# Side-chain changes in a minibinder for the RNA-binding protein KhpA

Target, the RNA-binding protein KhpA: MLKDLVEYVAKSLVDVPEAVEVKEIEGEQTTVIELKVAKEDLGKVIGRQGRTARALRTILGAASTKAQKRAVLEILE

Starting minibinder: SLKAERRRFVRETAMSYASEYIINFVGHVPPGLPPELSLEELDKLLIKKVKEDLKKEGLTDKEIEKGVKIYEKQKSRFLKNYAKNQ

Co-folded model of the target and the binder:
């Protein structure tokens, strides 16, 4: 569910959607959502001054709170 | 070259604001983010921001218009794909 949200948004933002990989890593209290994109698309998910990454983390935070989970986004470089 | 750098800046600026629209569009559908602006109001604001950011960097009116077109194309691509998956 949270993985699917991140994957959907990332595929909508990038030029190479088939290279998008999202992993959900369950910890005891926190789920880590790892996002990997094509190297050429990294700037598209981070955005100028990090605006895009911040917005993505914001909607992930809201979705995780609604699902009664704690989740963090890691964008792999 | 200087022209290639200007084109990249135009594209990156427009794409960043288009991504912000897309993310907020997805957030309006149900994470329960309280919207300060309707999506229509947000769209107008982001177009204004594209123009303002490009104008601040000294870009020409043609380059600014190109930025707005890039923003609109990316937004439209997203909305078309979203409608297909409903």

All structures and binding effects here are model predictions, and experiments might show something different.

## 1. Mutant I22L

Ile22, in the binder's first helix, rests against target Leu13. Versus the starting design, the I22L mutant is probably the stronger binder, and it becomes the baseline. Leu22 only grazes target Ser12 and Leu13, and binder Phe78 leaves target Tyr8. However, binder Tyr17, Ile23 and Val26 gain contacts with target Arg51, Val9 and Leu5, respectively. Leucine suits a helix better than β-branched isoleucine and may help its neighbours settle.

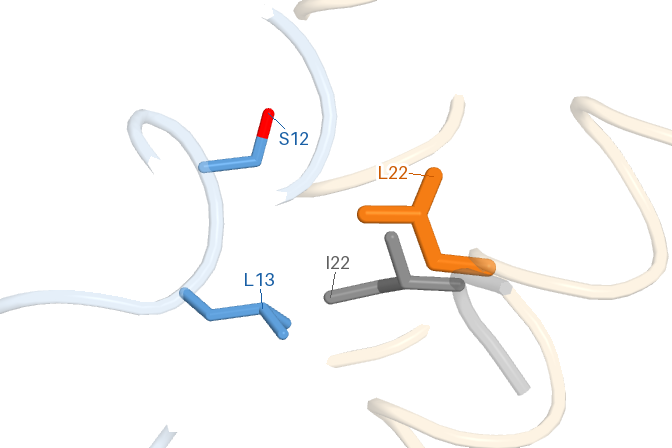
I22L beside target Ser12 and Leu13, with the old side chain gray, the new one orange and target residues blue. Throughout, dashed lines are the polar contacts of just the one model drawn; the text follows the consensus of the predictions, so the two can differ.

## 2. Mutant I23T

Ile23, also in the first helix, sits in a largely hydrophobic patch formed by target Val9, Thr52, Ala55, Leu56 and Ile59. With I23T installed, the binder is predicted to prove far inferior, so the baseline stands. No reliable bound arrangement emerges. Threonine is smaller and would probably bring a hydroxyl into nonpolar surroundings.

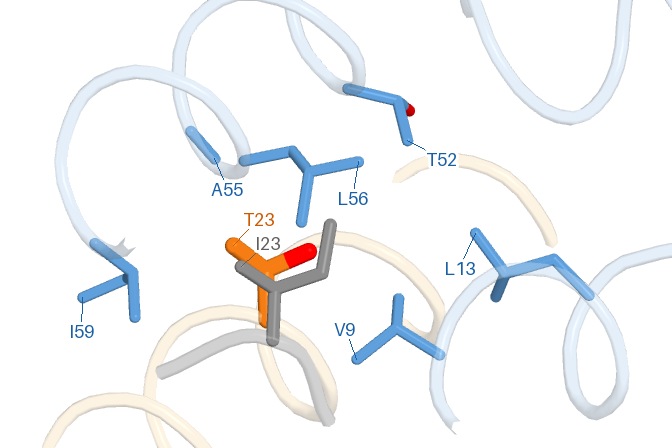
I23T laid onto the earlier pose, among target Val9, Leu13, Thr52, Ala55, Leu56 and Ile59.

## 3. Mutant Q74Y

Gln74, in the binder's third helix, makes no lasting target contact in the baseline. With Q74Y, the binder is expected to bind more tightly, and this change joins I22L in the baseline. Tyr74 has no stable target contact either. Elsewhere, binder Met15 meets target Lys44, while binder Ser16 lies against target Arg48 and hydrogen-bonds to its backbone. Binder Val26 loses target Leu5 and Tyr8, and binder Phe78 loses target Ser12. The benefit appears indirect, perhaps a shift in how the helices sit.

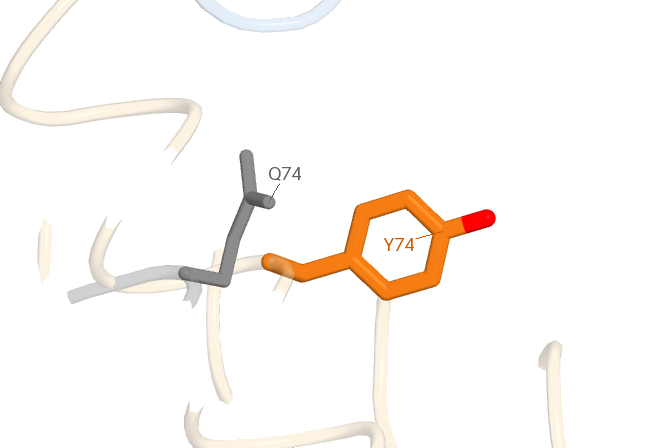
Q74Y, with no target residue close enough to be drawn.

## 4. Mutant Y82H

Tyr82, late in the third helix, leans on target Tyr8 and hydrogen-bonds through its backbone to target Ser12. The Y82H mutant should, by prediction, bind less tightly than the baseline, and it is set aside. His82 keeps the backbone bond but loses the Tyr8 contact. Binder Leu22 gains target Ser12, while the salt bridge from binder Asp53 to target Arg48 disappears. The smaller, more polar ring probably covers Tyr8 poorly.

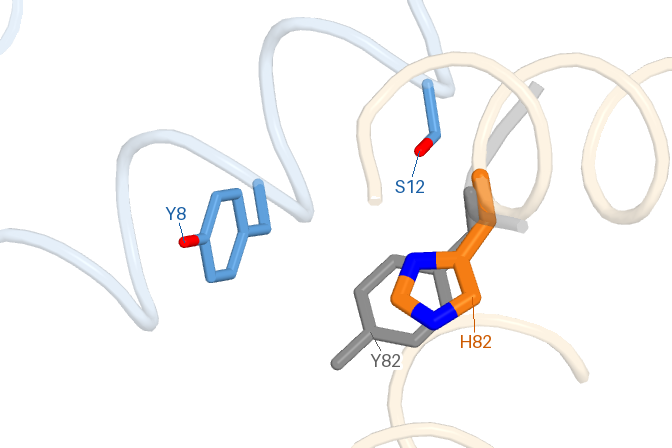
Y82H beside target Tyr8 and Ser12.

## 5. Mutant L22I

Binder Leu22 now touches target Leu13, and L22I restores the original residue while retaining Tyr74. Relative to the baseline, this mutant is probably a much weaker binder, so leucine stays. The complex has no dependable pose. The direction agrees with the first mutant, but the size is unexplained, since the starting design forms a modelled interface with Ile22. The cost may depend on Tyr74.

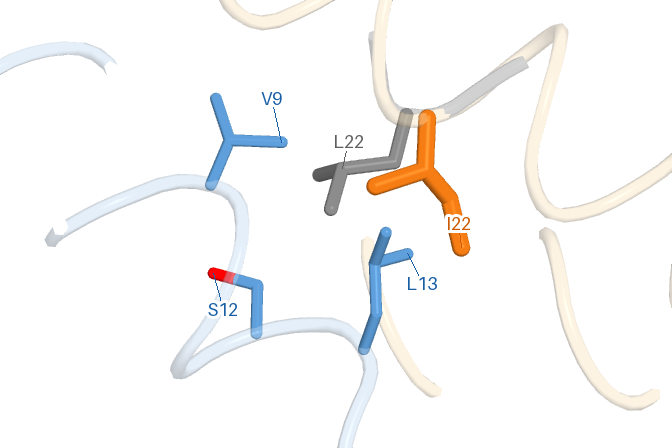
L22I beside target Val9, Ser12 and Leu13.

## 6. Mutant E20I

Glu20, in the first helix, lies against target Arg51. With E20I in place, the binder is predicted to be greatly inferior, and the change is discarded. Its placement on the target becomes uncertain. Isoleucine removes both the flexible reach of glutamate and a negative charge beside arginine, and either loss could matter.

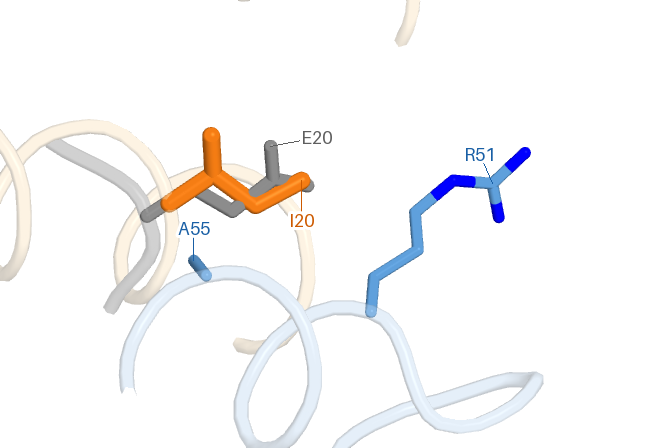
E20I laid onto the earlier pose, near target Arg51 and Ala55.

## 7. Mutant Y82N

This change replaces binder Tyr82, which contacts target Tyr8 and bonds through its backbone to target Ser12. With Y82N, the binder is expected to bind much less tightly, and tyrosine is retained. Yet Asn82 touches Tyr8 and hydrogen-bonds to both target residues. Binder Leu22 gains target Ser12, while binder Ser16 stops packing against target Arg48. These contacts do not explain so large a loss, although histidine and asparagine together suggest that tyrosine's broad aromatic surface matters more than added polar bonds.

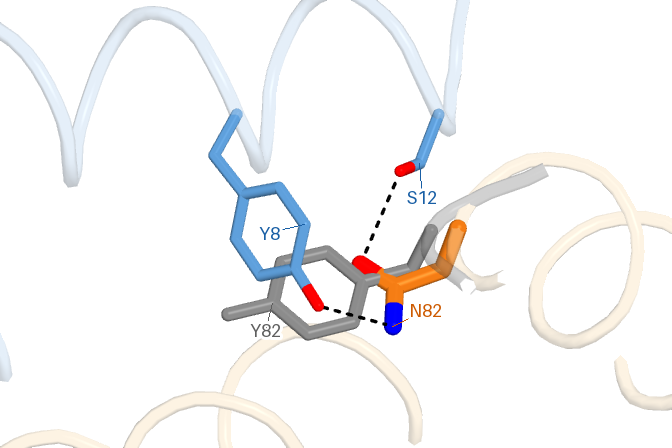
Y82N beside target Tyr8 and Ser12.

## 8. Mutant I23T

I23T is now made with Tyr74 present, where binder Ile23 still contacts target Val9, Thr52, Ala55, Leu56 and Ile59. The prediction is that it should bind far less tightly than the baseline, which is unchanged. Again no credible complex results. Threonine keeps the β-branch, so branching alone seems insufficient for this patch.

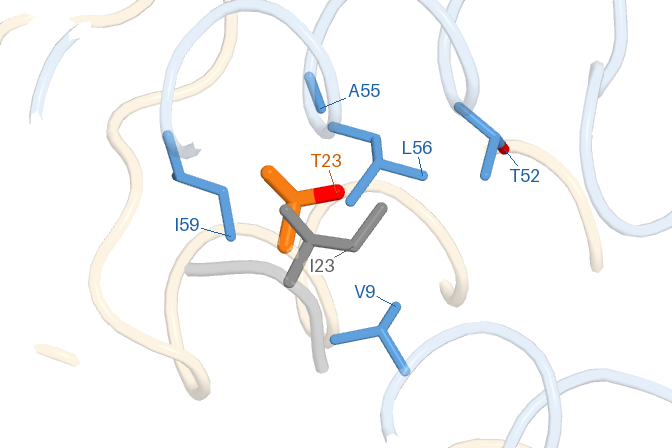
I23T laid onto the earlier pose, facing target Val9, Thr52, Ala55, Leu56 and Ile59.

## 9. Mutant E20W

Tryptophan replaces binder Glu20, the neighbour of target Arg51. Versus the baseline, E20W is probably a far weaker binder and is not adopted. Its bound position is unresolved. An indole can stack on arginine, but this bulky, neutral ring apparently cannot stand in for a flexible acid here.

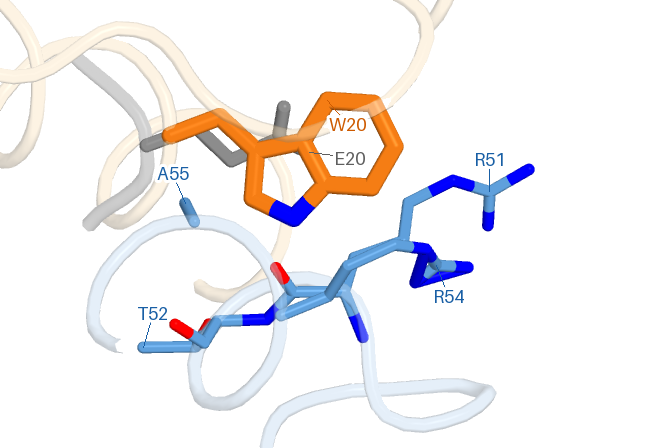
E20W laid onto the earlier pose, near target Arg51, Thr52, Arg54 and Ala55.

## 10. Mutant E20D

E20D shortens binder Glu20, which rests on target Arg51, by one methylene group. With it installed, the binder is predicted to prove far inferior, and glutamate remains. No trustworthy pose is found even though the charge is preserved. Taken with isoleucine and tryptophan, this suggests that the site needs glutamate's length, probably together with its charge. Aspartate's poorer fit in helices may also contribute.

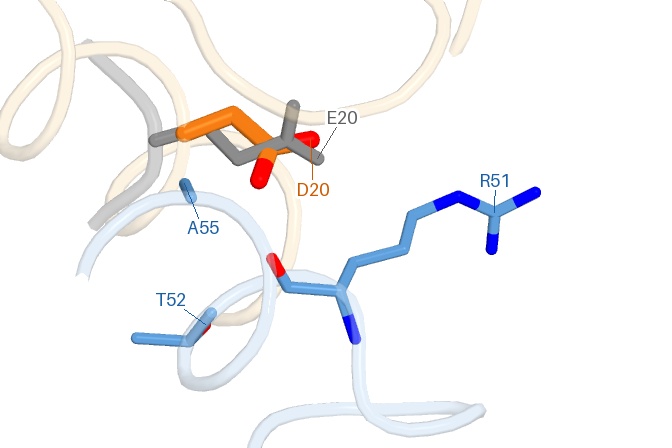
E20D laid onto the earlier pose, near target Arg51, Thr52 and Ala55.

## 11. Mutant N81D

Asn81, in the third helix, touches target Ser12 and hydrogen-bonds to its backbone. With N81D, the binder is expected to bind far less tightly, so the change is dropped. The mutant has no well-defined place on the target. Aspartate has a similar shape but lacks the amide hydrogen-bond donor, and its charge could be unfavourable near a backbone carbonyl.

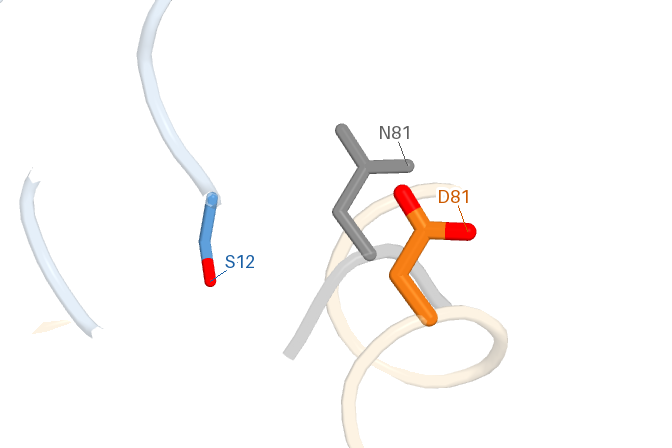
N81D laid onto the earlier pose, beside target Ser12.

## 12. Mutant I23L

I23L exchanges binder Ile23 for its isomer, against target Val9, Thr52, Ala55, Leu56 and Ile59. This mutant should be a much poorer binder than the baseline, according to the prediction, and is not kept. Leu23 loses Ile59 but retains the other contacts. Binder Ser19 also leaves target Leu13, although binder Tyr17 gains a hydrogen bond to target Arg51. Considered alongside threonine, leucine suggests that the patch needs isoleucine's shape as well as its hydrophobicity.

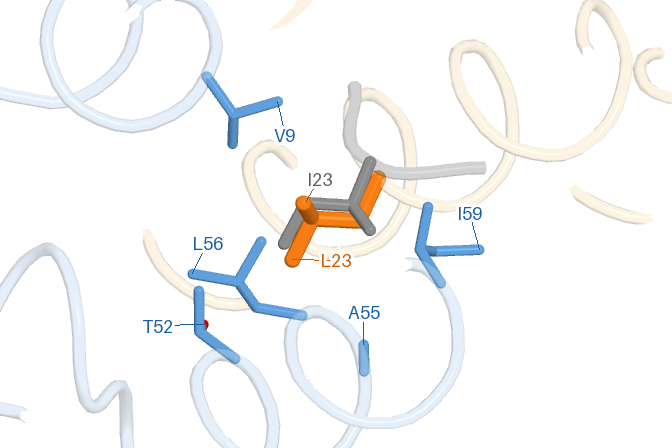
I23L among target Val9, Thr52, Ala55, Leu56 and Ile59.

## 13. Mutant N81S

Serine replaces binder Asn81, which lies against target Ser12 and bonds to its backbone. Compared with the baseline, N81S is probably the weaker binder, and asparagine stays. Ser81 still touches Ser12, but the hydrogen bond is gone. Serine may be too short to make it, while its neutrality could explain why the predicted penalty is milder than for aspartate.

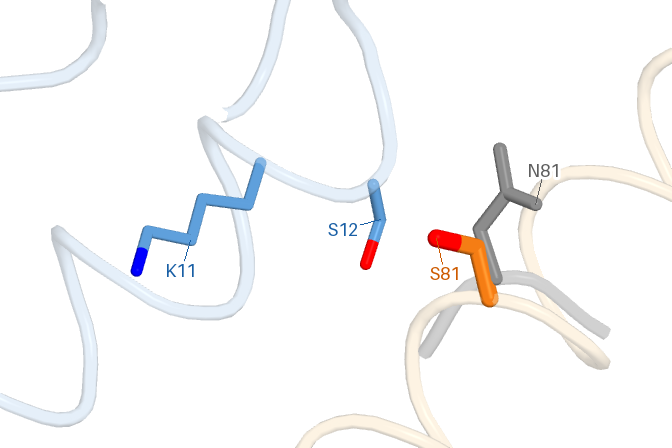
N81S beside target Lys11 and Ser12.

## 14. Mutant V26I

Val26, in the first helix, contacts target Val9. With V26I installed, the binder is predicted to be far inferior, leaving the baseline unaltered. Ile26 keeps that contact and adds none, while binder Ser16 no longer packs against target Arg48. The extra methyl group may displace the helix, though the contacts scarcely account for the size of the effect.

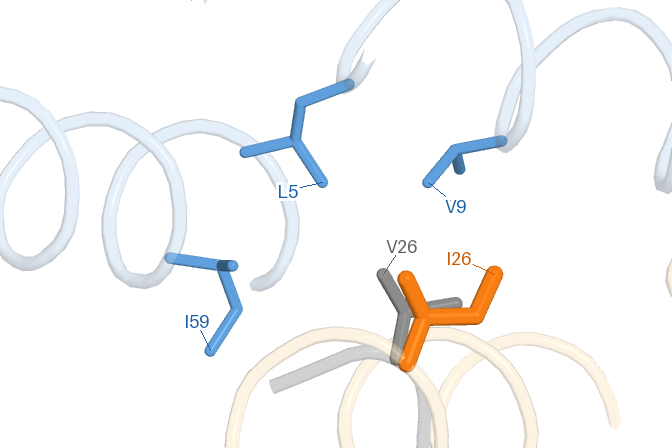
V26I near target Leu5, Val9 and Ile59.

## 15. Mutant S38T

Ser38 lies in a binder loop and has no persistent target contact. With S38T, the binder is expected to bind more tightly, and the change enters the baseline. Thr38 likewise forms no lasting contact, but binder Asn85 gains a hydrogen bond to the backbone of target Tyr8. How the loop change would produce this is unclear.

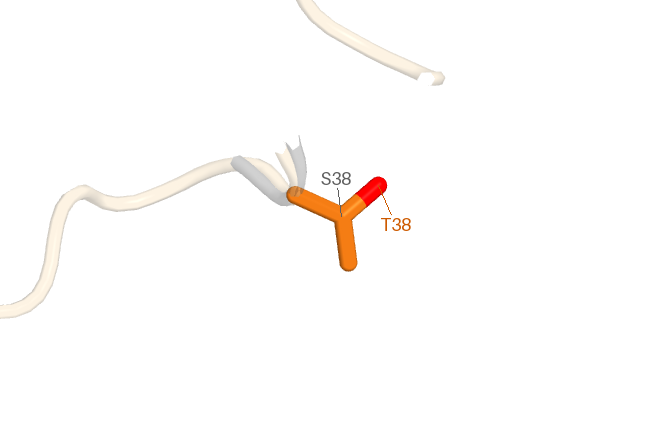
S38T, with no target residue near enough to be shown.

## 16. Mutant I23T

I23T is made with Thr38 also present, binder Ile23 still resting on target Val9, Thr52, Ala55, Leu56 and Ile59. By prediction, it should bind far less tightly than the baseline, so isoleucine is retained. Once more the complex is poorly defined, suggesting that gains elsewhere cannot offset a small, polar residue in this patch.

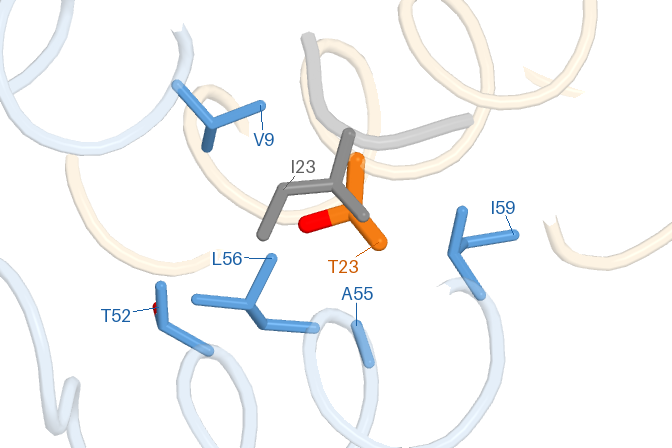
I23T laid onto the earlier pose, against target Val9, Thr52, Ala55, Leu56 and Ile59.

## The best design and what KhpA favours

The best design combines I22L, Q74Y and S38T. It has a confidently modelled interface and is predicted to bind far better than the starting design.

Its sequence is: SLKAERRRFVRETAMSYASEYLINFVGHVPPGLPPELTLEELDKLLIKKVKEDLKKEGLTDKEIEKGVKIYEKYKSRFLKNYAKNQ

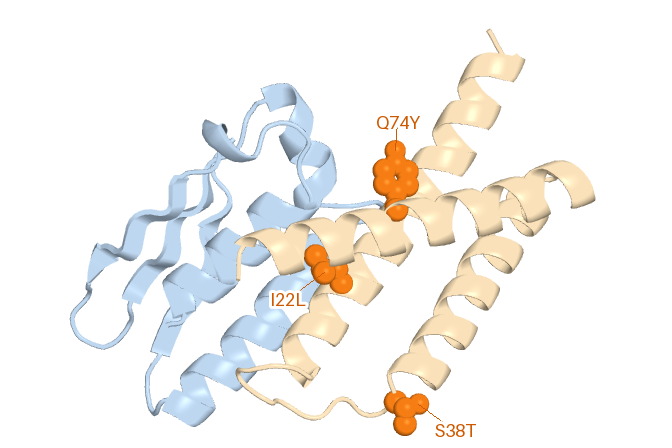
The whole final complex, with the target pale blue, the binder pale orange and side chains that differ from the start as orange spheres.

The predictions favour closely fitted hydrophobic side chains on the binder's first helix: isoleucine at 23 against target Val9, Thr52, Ala55, Leu56 and Ile59, leucine at 22 beside target Leu13, and valine at 26 on target Val9. Beside the target's arginines they favour a long acid, binder Glu20, which forms a salt bridge with target Arg51 in the final model. Target Arg48 is met by binder Phe9, Ser16 and Asp53, although these positions remain untested.

On the third helix, the predictions prefer a large aromatic residue, Tyr82, against target Tyr8, and a neutral amide, Asn81, bonded to the backbone of target Ser12. Binder Tyr74 and Thr38 appear to help indirectly.

The changes to avoid, on these predictions, are a polar or differently branched residue at binder position 23, isoleucine at 22 or 26, a shorter acid or a hydrophobic residue at 20, an acid or a shorter side chain at 81, and a smaller polar residue at 82. Even conservative changes at these contacts can carry a large predicted cost.